# Refining a Nanobody Against a Response Regulator, One Variant at a Time

The target is a response regulator transcription factor from Chloroflexota, a member of a protein family that bacteria use to turn signals into changes in gene expression. The sequence used here may be one domain of the full protein.

Target sequence: MTKDKGQKIKILIADDHALFREGLRSLLEDQRDIEVVGEAEDGLQVERMAQTLQPDVILMDINMPVIDGVEATRAILRQNDSIGIVVLTMHRQDEYVFDALRAGARAYLLKDTRSRRLLEVIRAVSQGQSVIEPDMASRLLKEFRRLGQAEAKPQPAYQKLTEQERRILSYVAEGASNKEIAEAMSLAERTVKNYLTVIFQKLQVNNRTEAAIRAVKDGLVR

The binder is a nanobody, a single antibody domain that recognises its target mainly through three loops, CDR1, CDR2 and CDR3.

Starting nanobody sequence: QVQLVESGGGSVQAGGSLRLSCAASGSVSSIKIAGWYRQAPGKQRELVAAISDEGDTYYADFVKGRFTISRDNAKNTVYLQMNSLKPEDTAVYYCKAQVTLRTPSGTREDYWGQGTQVTVSS

Modelled complex:
């Protein structure tokens, strides 16, 4: 629905980085049609403040402690689906974009987005629009068709791994040590450890034994 | 070094209760926010409940009304009281928390616990 003439767009900022929040507040408060009504550092604060402050738009960081921005988006929109949520993130990983939009976010932007573009998106979202970058639109349509045709089963976790991450997971499933993986792939051991940290996070496992089991049972590797 | 130590898991009949504990040990000043995730075989890890240092709570739709999250700040410990357990609650339960470290800067860092098994038999 349309917002009354003369009323400012009420913005809630949710991000756990204080300097970024300060920069956003400064940019937004320079606008005659925008008012920052609150700031939240985590997913519980943003949910509480959404309920009490009734913002028109939430600028939602995806990487917040314990409850990420996707889950926070889902929780907020379950209570009030008229709030426009714009996800801001440092990450360019497609799985976050799809998860956020499936949770009901109306836009997804990188944190390095130009100020003019951010303001345009905020105003469009406050009016009930969804804003999707053109290069993402065709991918989102394919994903939505796939979900509408598929059973309600979760997607295999391995489809979110990069090719390099999948190669490393193959070695882990075969029982290779980090040293052996580093030698096989011409990487430093520290680089292998960093890849494994990301792989464990993406597979939602806590150690290499769980990762190996998940890889074999879910058919993520040969 | 900081560790989140879970306890209280085990096997119980459907309709029964369990209380999970997650204690933050090491050089920890406080827990800023904490929660419980669970992962059943073949499923993705999912958020169950969370609690902040301001007392705000979250419960996933599937557990609302049956589980209660609470905290004891003096012990840097978070609890999940699980009542009216169902076989579909069978999973490994993981504590996740952002803690404030006992350092001059008061740095905040995220940690996962090792997991504790909950098995609910019909």
């Amino acid at each position: 629905m349309t917002k009354d003439k003369g009323q400012k767009i009420k913005i809630l900022i949710a991000d756990d980085h204080a300097l970024f929040r300060e920069g956003l507040r400064s940019l937004l408060e320079d606008q005659r049609d925008i008012e920052v009504v609150g700031e939240a550092e985590d997913g519980l604060q943003v949910e509480r403040m959404a309920q009490t402050l009734q913002p028109d738009v939430i600028l939602m960081d995806i990487n917040m402690p314990v409850i990420d921005g996707v889950e926070a988006t889902r929780a907020i929109l379950r209570q009030n689906d008229s709030i426009g949520i714009v996800v801001l993130t440092m990450h360019r990983q497609d799985e976050y974009v799809f998860d956020a939009l499936r949770a009901g976010a109306r836009a997804y932007l990188l944190k390095d987005t130009r100020s003019r573009r951010l303001l345009e998106v905020i105003r469009a979202v406050s009016q009930g629009q969804s804003v999707i970058e053109p290069d993402m639109a065709s991918r989102l349509l394919k994903e939505f068709r796939r979900l509408g045709q598929a059973e309600a089963k979760p997607q295999p976790a391995y489809q979110k791994l990069t090719e390099q991450e999948r190669r490393i997971l193959s070695y882990v499933a075969e029982g290779a040590s980090n040293k052996e993986i580093a030698e096989a792939m011409s990487l430093a051991e520290r680089t292998v450890k960093n890849y494994l940290t990301v792989i464990f996070q993406k597979l939602q496992v806590n150690n290499r034994t769980e990762a190996a089991i998940r890889a074999v049972k879910d058919g993520l590797v040969r | 070094q900081v560790q989140l130590v879970e306890s209280g898991g085990g096997s119980v009949q459907a309709g029964g209760s369990l209380r999970l504990s997650c204690a933050a040990s090491g050089s920890v000043s406080s827990i800023k926010i904490a929660g419980w995730y669970r992962q059943a075989p073949g499923k993705q890890r999912e958020l169950v409940a969370a609690i902040s240092d301001e007392g705000d709570t979250y419960y996933a739709d599937f557990v609302k009304g049956r589980f209660t999250i609470s905290r004891d700040n003096a012990k840097n410990t978070v609890y999940l009281q699980m009542n009216s357990l169902k076989p579909e609650d069978t999973a490994v339960y993981y504590c996740k928390a952002q803690v404030t470290l006992r350092t001059p800067s008061g740095t905040r860092e995220d940690y996962w616990g090792q997991g504790t098994q909950v098995t609910v038999s019909s």

Residues are numbered sequentially along each chain, not by an antibody scheme. The structures and the outcomes below are all computed, not measured, so whether any of these designs really binds is unknown.

The target site combines helix residues (Leu44, Gln45, Glu47, Arg48, Glu71, Ala75, Arg78) with loop residues (Asp16, Glu41, Asp42, Pro65, Val66, Ile67). It has a greasy centre around Leu44, Pro65, Val66 and Ile67, and a rim that is largely acidic, with Arg48 and Arg78 as basic exceptions.

In the starting model, the nanobody's Ile33 (CDR1) sits against Asp42, Leu44, Pro65 and Val66, while Ala50 (CDR2) and framework Leu47 meet Ile67. Around them, Lys32 pairs with Asp42, Glu54 and Asp56 with Arg48, and Arg108 (CDR3) with Glu41. Each variant below is compared with the template, meaning the best design so far.

## Ile51Val

This CDR2 mutation trims one carbon from a greasy side chain. Predicted affinity is about unchanged, and the template stays as it is. Ile51 only grazes the target's Leu44, and Val51 does the same. With so little contact at stake, a small change in size probably has little to act on.

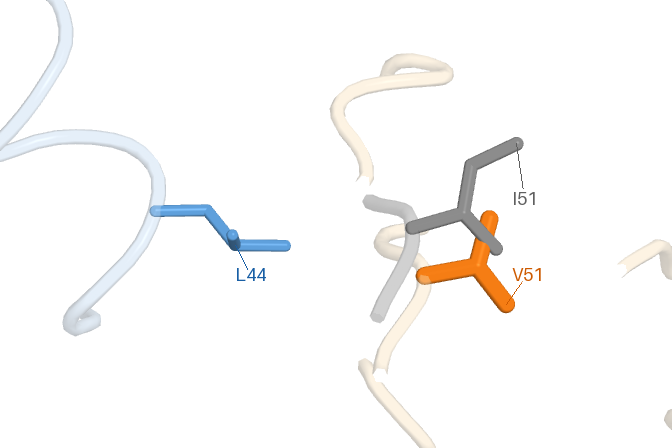
Ile51Val in close-up near target Leu44, with the old side chain in gray, the new one in orange and the target in blue. Each close-up shows one of several predicted models, with close polar atoms joined by dashes; a bond that most other predictions lack is treated as absent in the text.

## Ser52Asn

The next mutation, also in CDR2, replaces a small polar side chain with a longer one that carries an amide. The variant ranks higher than the template and replaces it. Ser52 has only a marginal contact with Leu44, whereas Asn52 hydrogen-bonds to the target's Asp42 and rests against both Asp42 and Leu44. Nearby, the binder's Glu54 also gains contact with Gln45. The likely reason is reach: the longer polar side chain can engage an acidic residue that serine leaves alone.

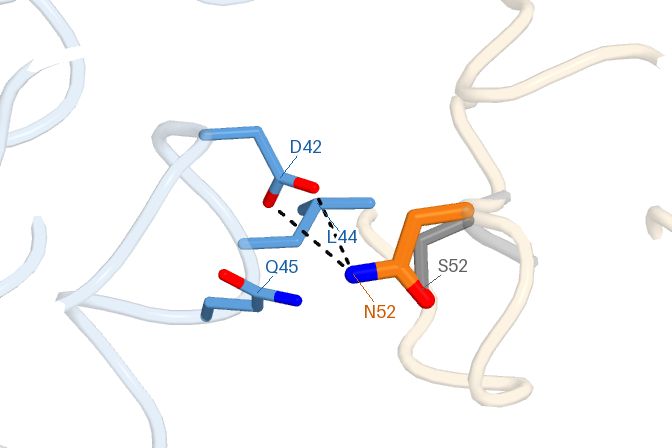
Ser52Asn beside target residues Asp42, Leu44 and Gln45.

## Ile33His

At the centre of the CDR1 contact, a greasy side chain gives way to a polar aromatic ring. Predicted binding is far weaker, and the template is kept. Ile33 touches Asp42, Leu44, Pro65 and Val66; with His33 the model no longer settles on a dependable pose, so its new contacts cannot be read. A plausible cause is that histidine is too polar for a largely greasy spot.

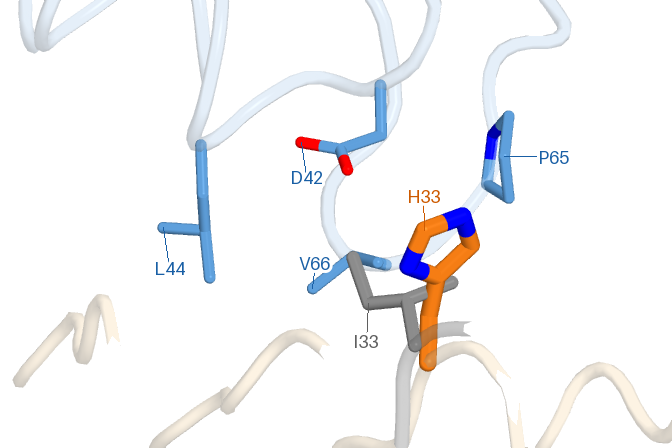
Ile33His beside target residues Asp42, Leu44, Pro65 and Val66.

## Ala50Met

Here a very small CDR2 side chain becomes a long, flexible one. The result is a large predicted loss, so the template stands. Ala50 lies against the target's Ile67, and the methionine version gives no reliable placement to compare with it. Both residues are nonpolar, so size is the likelier problem: there may be no room for the extra length.

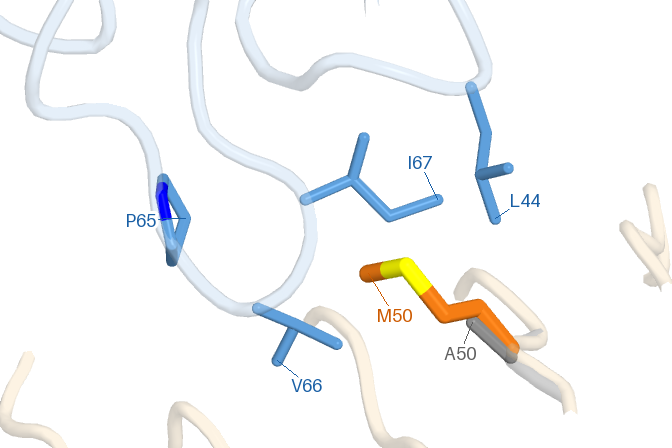
Ala50Met beside target residues Leu44, Pro65, Val66 and Ile67.

## Ile33Phe

Position 33 now receives a side chain that is still greasy, but larger and aromatic. The variant ranks far lower than the template, which is retained. The contacts of Ile33 with Asp42, Leu44, Pro65 and Val66 have no trustworthy counterpart, because the predicted pose is uncertain. Since phenylalanine keeps the greasy character, its bulk is the probable obstacle.

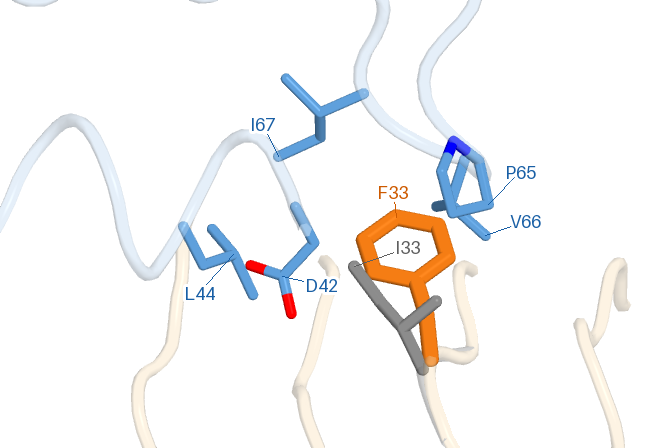
Ile33Phe beside target residues Asp42, Leu44, Pro65, Val66 and Ile67.

## Tyr58Leu

This CDR2 mutation removes an aromatic ring and its hydroxyl, leaving a compact greasy side chain. Predicted binding is roughly level with the template, which does not change. Tyr58 touches Ile67 and hydrogen-bonds to Glu71. Leu58 gives up that hydrogen bond but keeps Ile67 and adds Leu44 and Ala75. The extra greasy contact may offset the lost polar one.

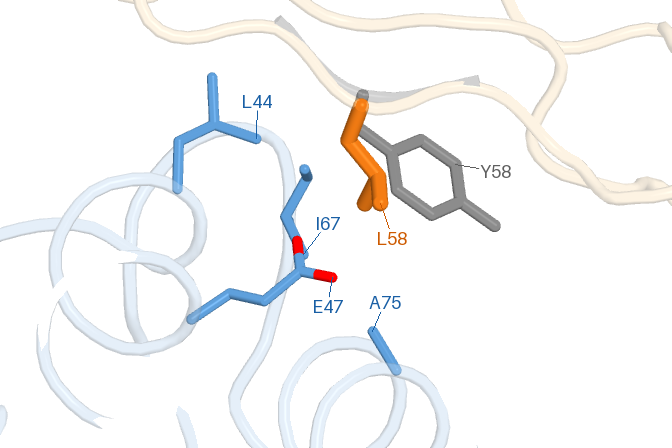
Tyr58Leu beside target residues Leu44, Glu47, Ile67 and Ala75.

## Tyr58Glu

The same position is now given a negative charge. Predicted affinity falls sharply, and the template remains. The tyrosine's contacts with Ile67 and Glu71 are replaced by no confident arrangement at all. Repulsion is a reasonable explanation, as the target's Glu71 and Glu47 are both close to this position and carry the same charge.

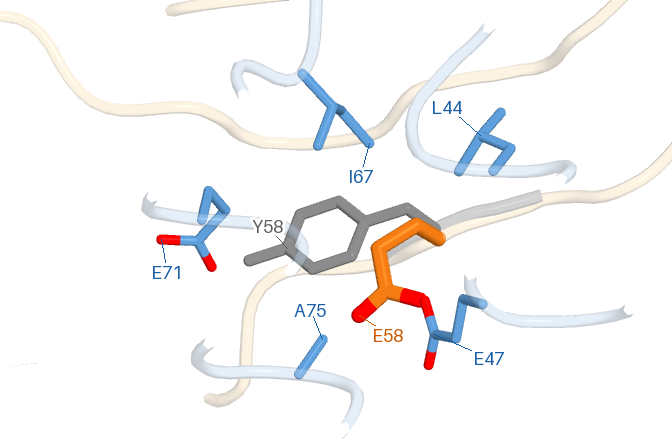
Tyr58Glu beside target residues Leu44, Glu47, Ile67, Glu71 and Ala75.

## Glu54Gly, Tyr58Leu and Arg108Leu

Three mutations arrive together, two in CDR2 and one in CDR3. Together they bring a large predicted loss, and the template is kept. Glu54 had bonded to Gln45 and paired with Arg48, and Arg108 had paired with Glu41; Gly54 and Leu108 hold no steady contact with the target. Leu58 touches Leu44 and Ala75, and the whole pose shifts. Tyr58Leu alone is about neutral, so suspicion falls on the two lost charges, though this variant cannot separate them.

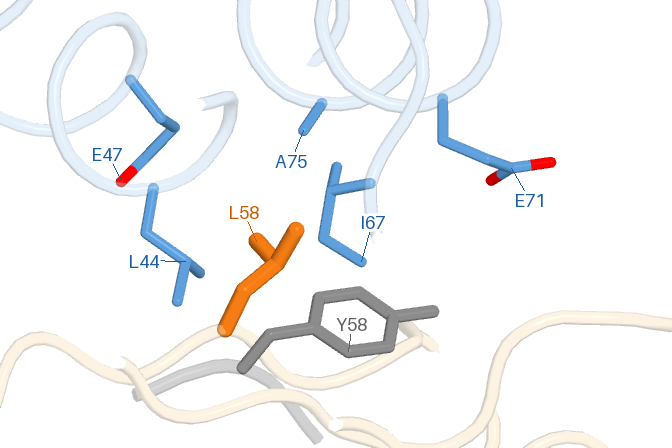
The Tyr58Leu mutation of this variant beside target residues Leu44, Glu47, Ile67, Glu71 and Ala75.

## Tyr58Asp

Aspartate brings a negative charge to position 58 on a shorter side chain than glutamate's. Predicted binding is far weaker, leaving the template in place. Once more the contacts with Ile67 and Glu71 give way to an unreliable pose. Like charges facing Glu47 and Glu71 would account for this result as well as for that of Tyr58Glu.

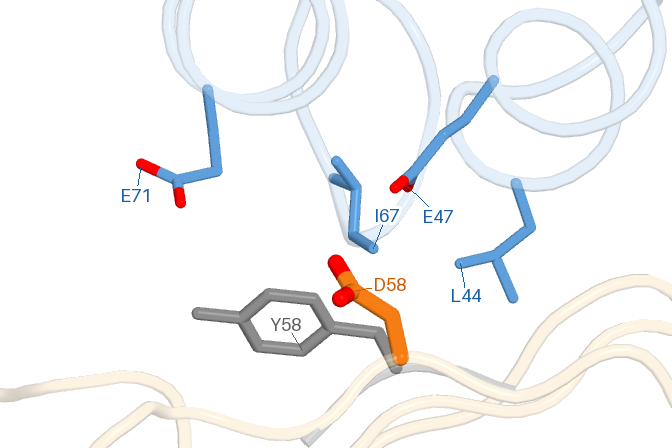
Tyr58Asp beside target residues Leu44, Glu47, Ile67 and Glu71.

## Ile51Leu, Asn52Asp and Asp110Ser

This variant reshapes one greasy CDR2 residue, turns its neighbour acidic and removes a charge from CDR3. It ranks far below the template, which carries on. Ile51 and Asp110 make only slight contact with the target, at Leu44 and Pro65, while Asn52 hydrogen-bonds to Asp42. No dependable pose shows what replaces these. Placing Asp52 near the like-charged Asp42 is the most obvious risk, but the mutations are not tested apart.

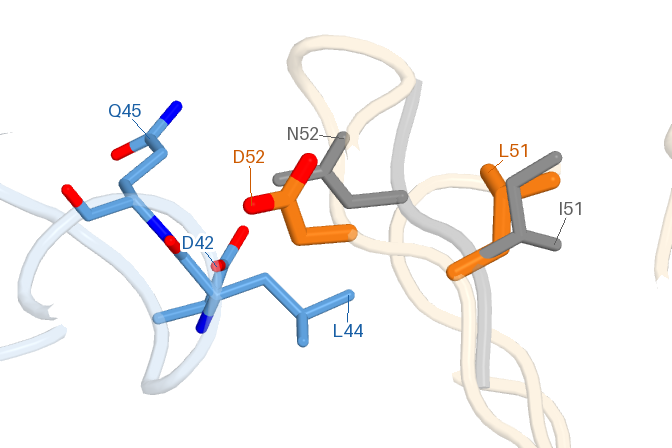
Asn52Asp and Ile51Leu beside target residues Asp42, Leu44 and Gln45.

## Ile33Asp, Asn52Tyr and Arg108Lys

Another triple puts a charge at the CDR1 centre, a large ring at position 52 and one basic residue in place of another at 108. The outcome is a large predicted loss, and the template is unchanged. Neither Ile33's greasy contacts nor Asn52's bond to Asp42 can be traced in the new model, whose pose is not credible. An acidic side chain at position 33, close to Asp42, looks unfavourable, but the blame cannot be assigned to one mutation.

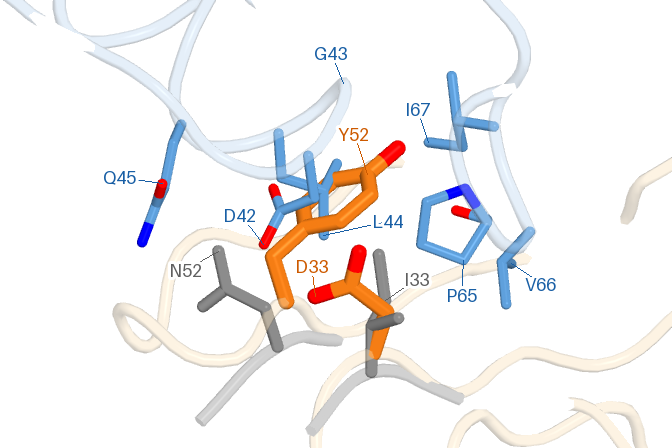
Ile33Asp and Asn52Tyr beside target residues Asp42, Gly43, Leu44, Gln45, Pro65, Val66 and Ile67.

## Tyr58Arg

Position 58 now takes a long side chain with a positive charge. This is a predicted gain, and the variant becomes the new template. Arg58 keeps the tyrosine's contact with Ile67 and exchanges the hydrogen bond to Glu71 for salt bridges with both Glu71 and Glu47. Opposite charges plausibly explain the improvement, just as like charges fit the losses with glutamate and aspartate.

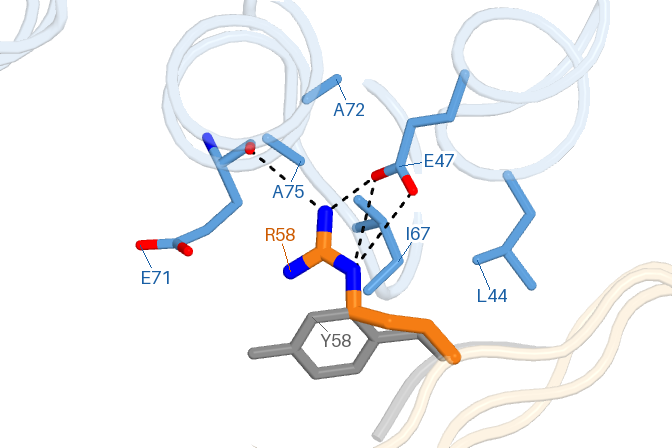
Tyr58Arg beside target residues Leu44, Glu47, Ile67, Glu71, Ala72 and Ala75.

## Arg108Lys

In CDR3, one positively charged residue replaces another. The two designs rank about equally, so the template holds. Arg108 forms a salt bridge with the target's Glu41, and so does Lys108. The charge seems to matter more here than the group that carries it.

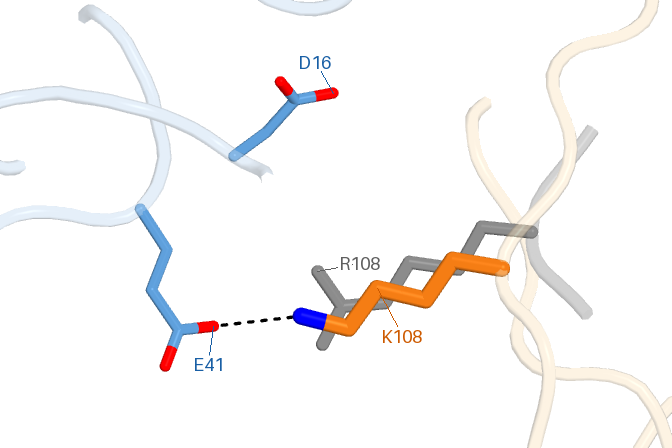
Arg108Lys beside target residues Asp16 and Glu41.

## Ile33Arg

A long, positively charged side chain now enters the CDR1 centre. Predicted affinity falls steeply, and the template is kept. Yet this model does show contacts: Arg33 pairs with Glu41 and Asp42 and still touches Pro65 and Val66, though it loses Leu44. The contacts alone do not explain so large a drop. One possibility is that burying a charge among greasy residues costs more than the new salt bridges return.

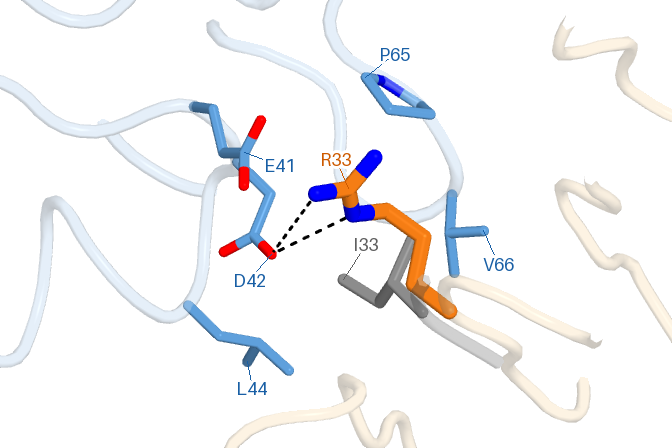
Ile33Arg beside target residues Glu41, Asp42, Leu44, Pro65 and Val66.

## Thr57Ile, Arg108Lys and Asp110Glu

This combination makes a CDR2 residue greasier, swaps one basic CDR3 residue for another and lengthens an acidic one. The variant ranks higher, and all three mutations pass into the template. Ile57 only grazes Leu44, as Thr57 did, and Lys108 keeps the salt bridge with Glu41. The clearest change is at Glu110, which rests on Pro65 and hydrogen-bonds to the backbone of Val66, where Asp110 made only slight contact. Arg108Lys is neutral alone, so the longer acid may be what helps, but a part for Thr57Ile cannot be excluded.

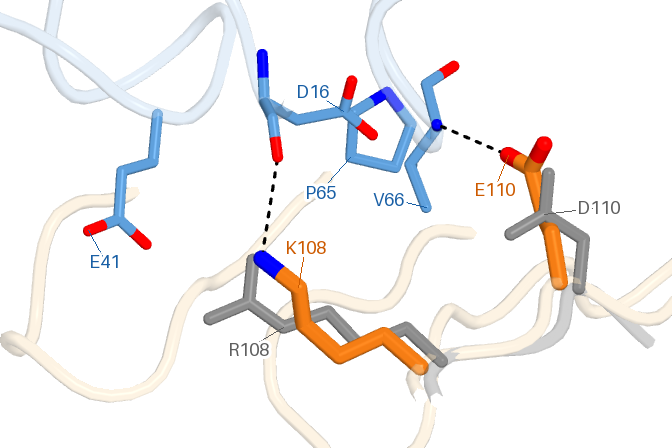
Arg108Lys and Asp110Glu beside target residues Asp16, Glu41, Pro65 and Val66.

## Ala34Phe, Asn52Ile and Gln98Tyr

The mutations here add bulk in CDR1, remove a polar group from CDR2 and place a ring in CDR3. Predicted binding is far weaker, so the template is not replaced. Asn52's hydrogen bond to Asp42 and Gln98's to Asp16 have no reliable successors, as the pose is lost. Ile52 and Tyr98 may sacrifice useful polar contacts, and Phe34 may crowd the interface; the variant does not show which matters most.

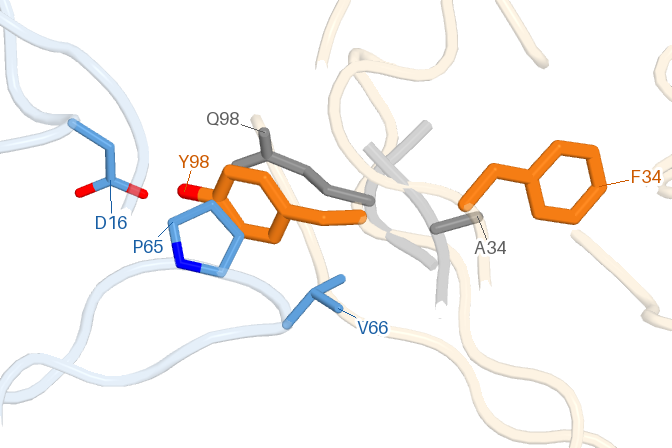
Gln98Tyr and Ala34Phe beside target residues Asp16, Pro65 and Val66.

## The resulting design

The best design is therefore the one carrying Ser52Asn, Tyr58Arg, Thr57Ile, Arg108Lys and Asp110Glu. It ranks far higher than the starting nanobody, and its predicted interface is confident.

Final nanobody sequence: QVQLVESGGGSVQAGGSLRLSCAASGSVSSIKIAGWYRQAPGKQRELVAAINDEGDIRYADFVKGRFTISRDNAKNTVYLQMNSLKPEDTAVYYCKAQVTLRTPSGTKEEYWGQGTQVTVSS

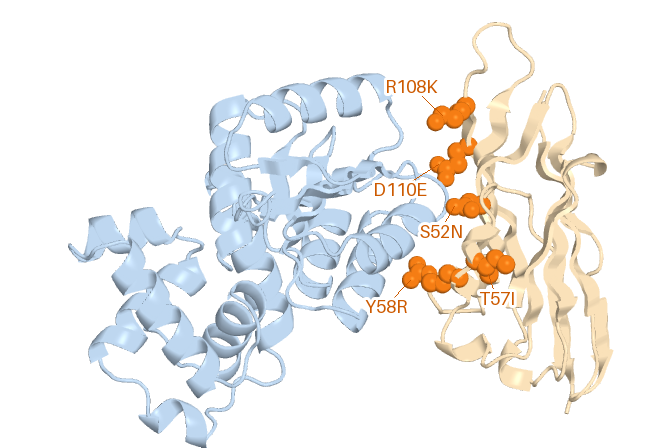
The whole complex, with the target in pale blue, the binder in pale orange and the side chains that differ from the start as orange spheres.

## What this target wants from a binder

The predictions favor a compact, greasy centre surrounded by well-placed charges. At position 33, isoleucine suits the patch formed by Leu44, Pro65 and Val66; histidine, phenylalanine and arginine each fare far worse there. Position 50 favors a small residue such as alanine over methionine.

Around that centre, the target's acidic residues call for positive or neutral polar partners. Position 58 does best with arginine, which reaches Glu47 and Glu71; tyrosine and leucine are about equal behind it, and acidic residues should be avoided. Position 108 accepts lysine or arginine opposite Glu41. Asparagine suits position 52, where it meets Asp42; aspartate, tyrosine and isoleucine appear there only in failed combinations, so the case against them is weaker.

Acidic side chains belong where the target offers something to receive them. Glu54 and Asp56 pair with Arg48, and losing Glu54 is suspect but never tested alone. Glutamate at position 110 reaches Pro65 and Val66, and probably contributes to the gain seen with its companions. The main things to avoid are bulk or charge at the centre and negative charge facing the acidic rim.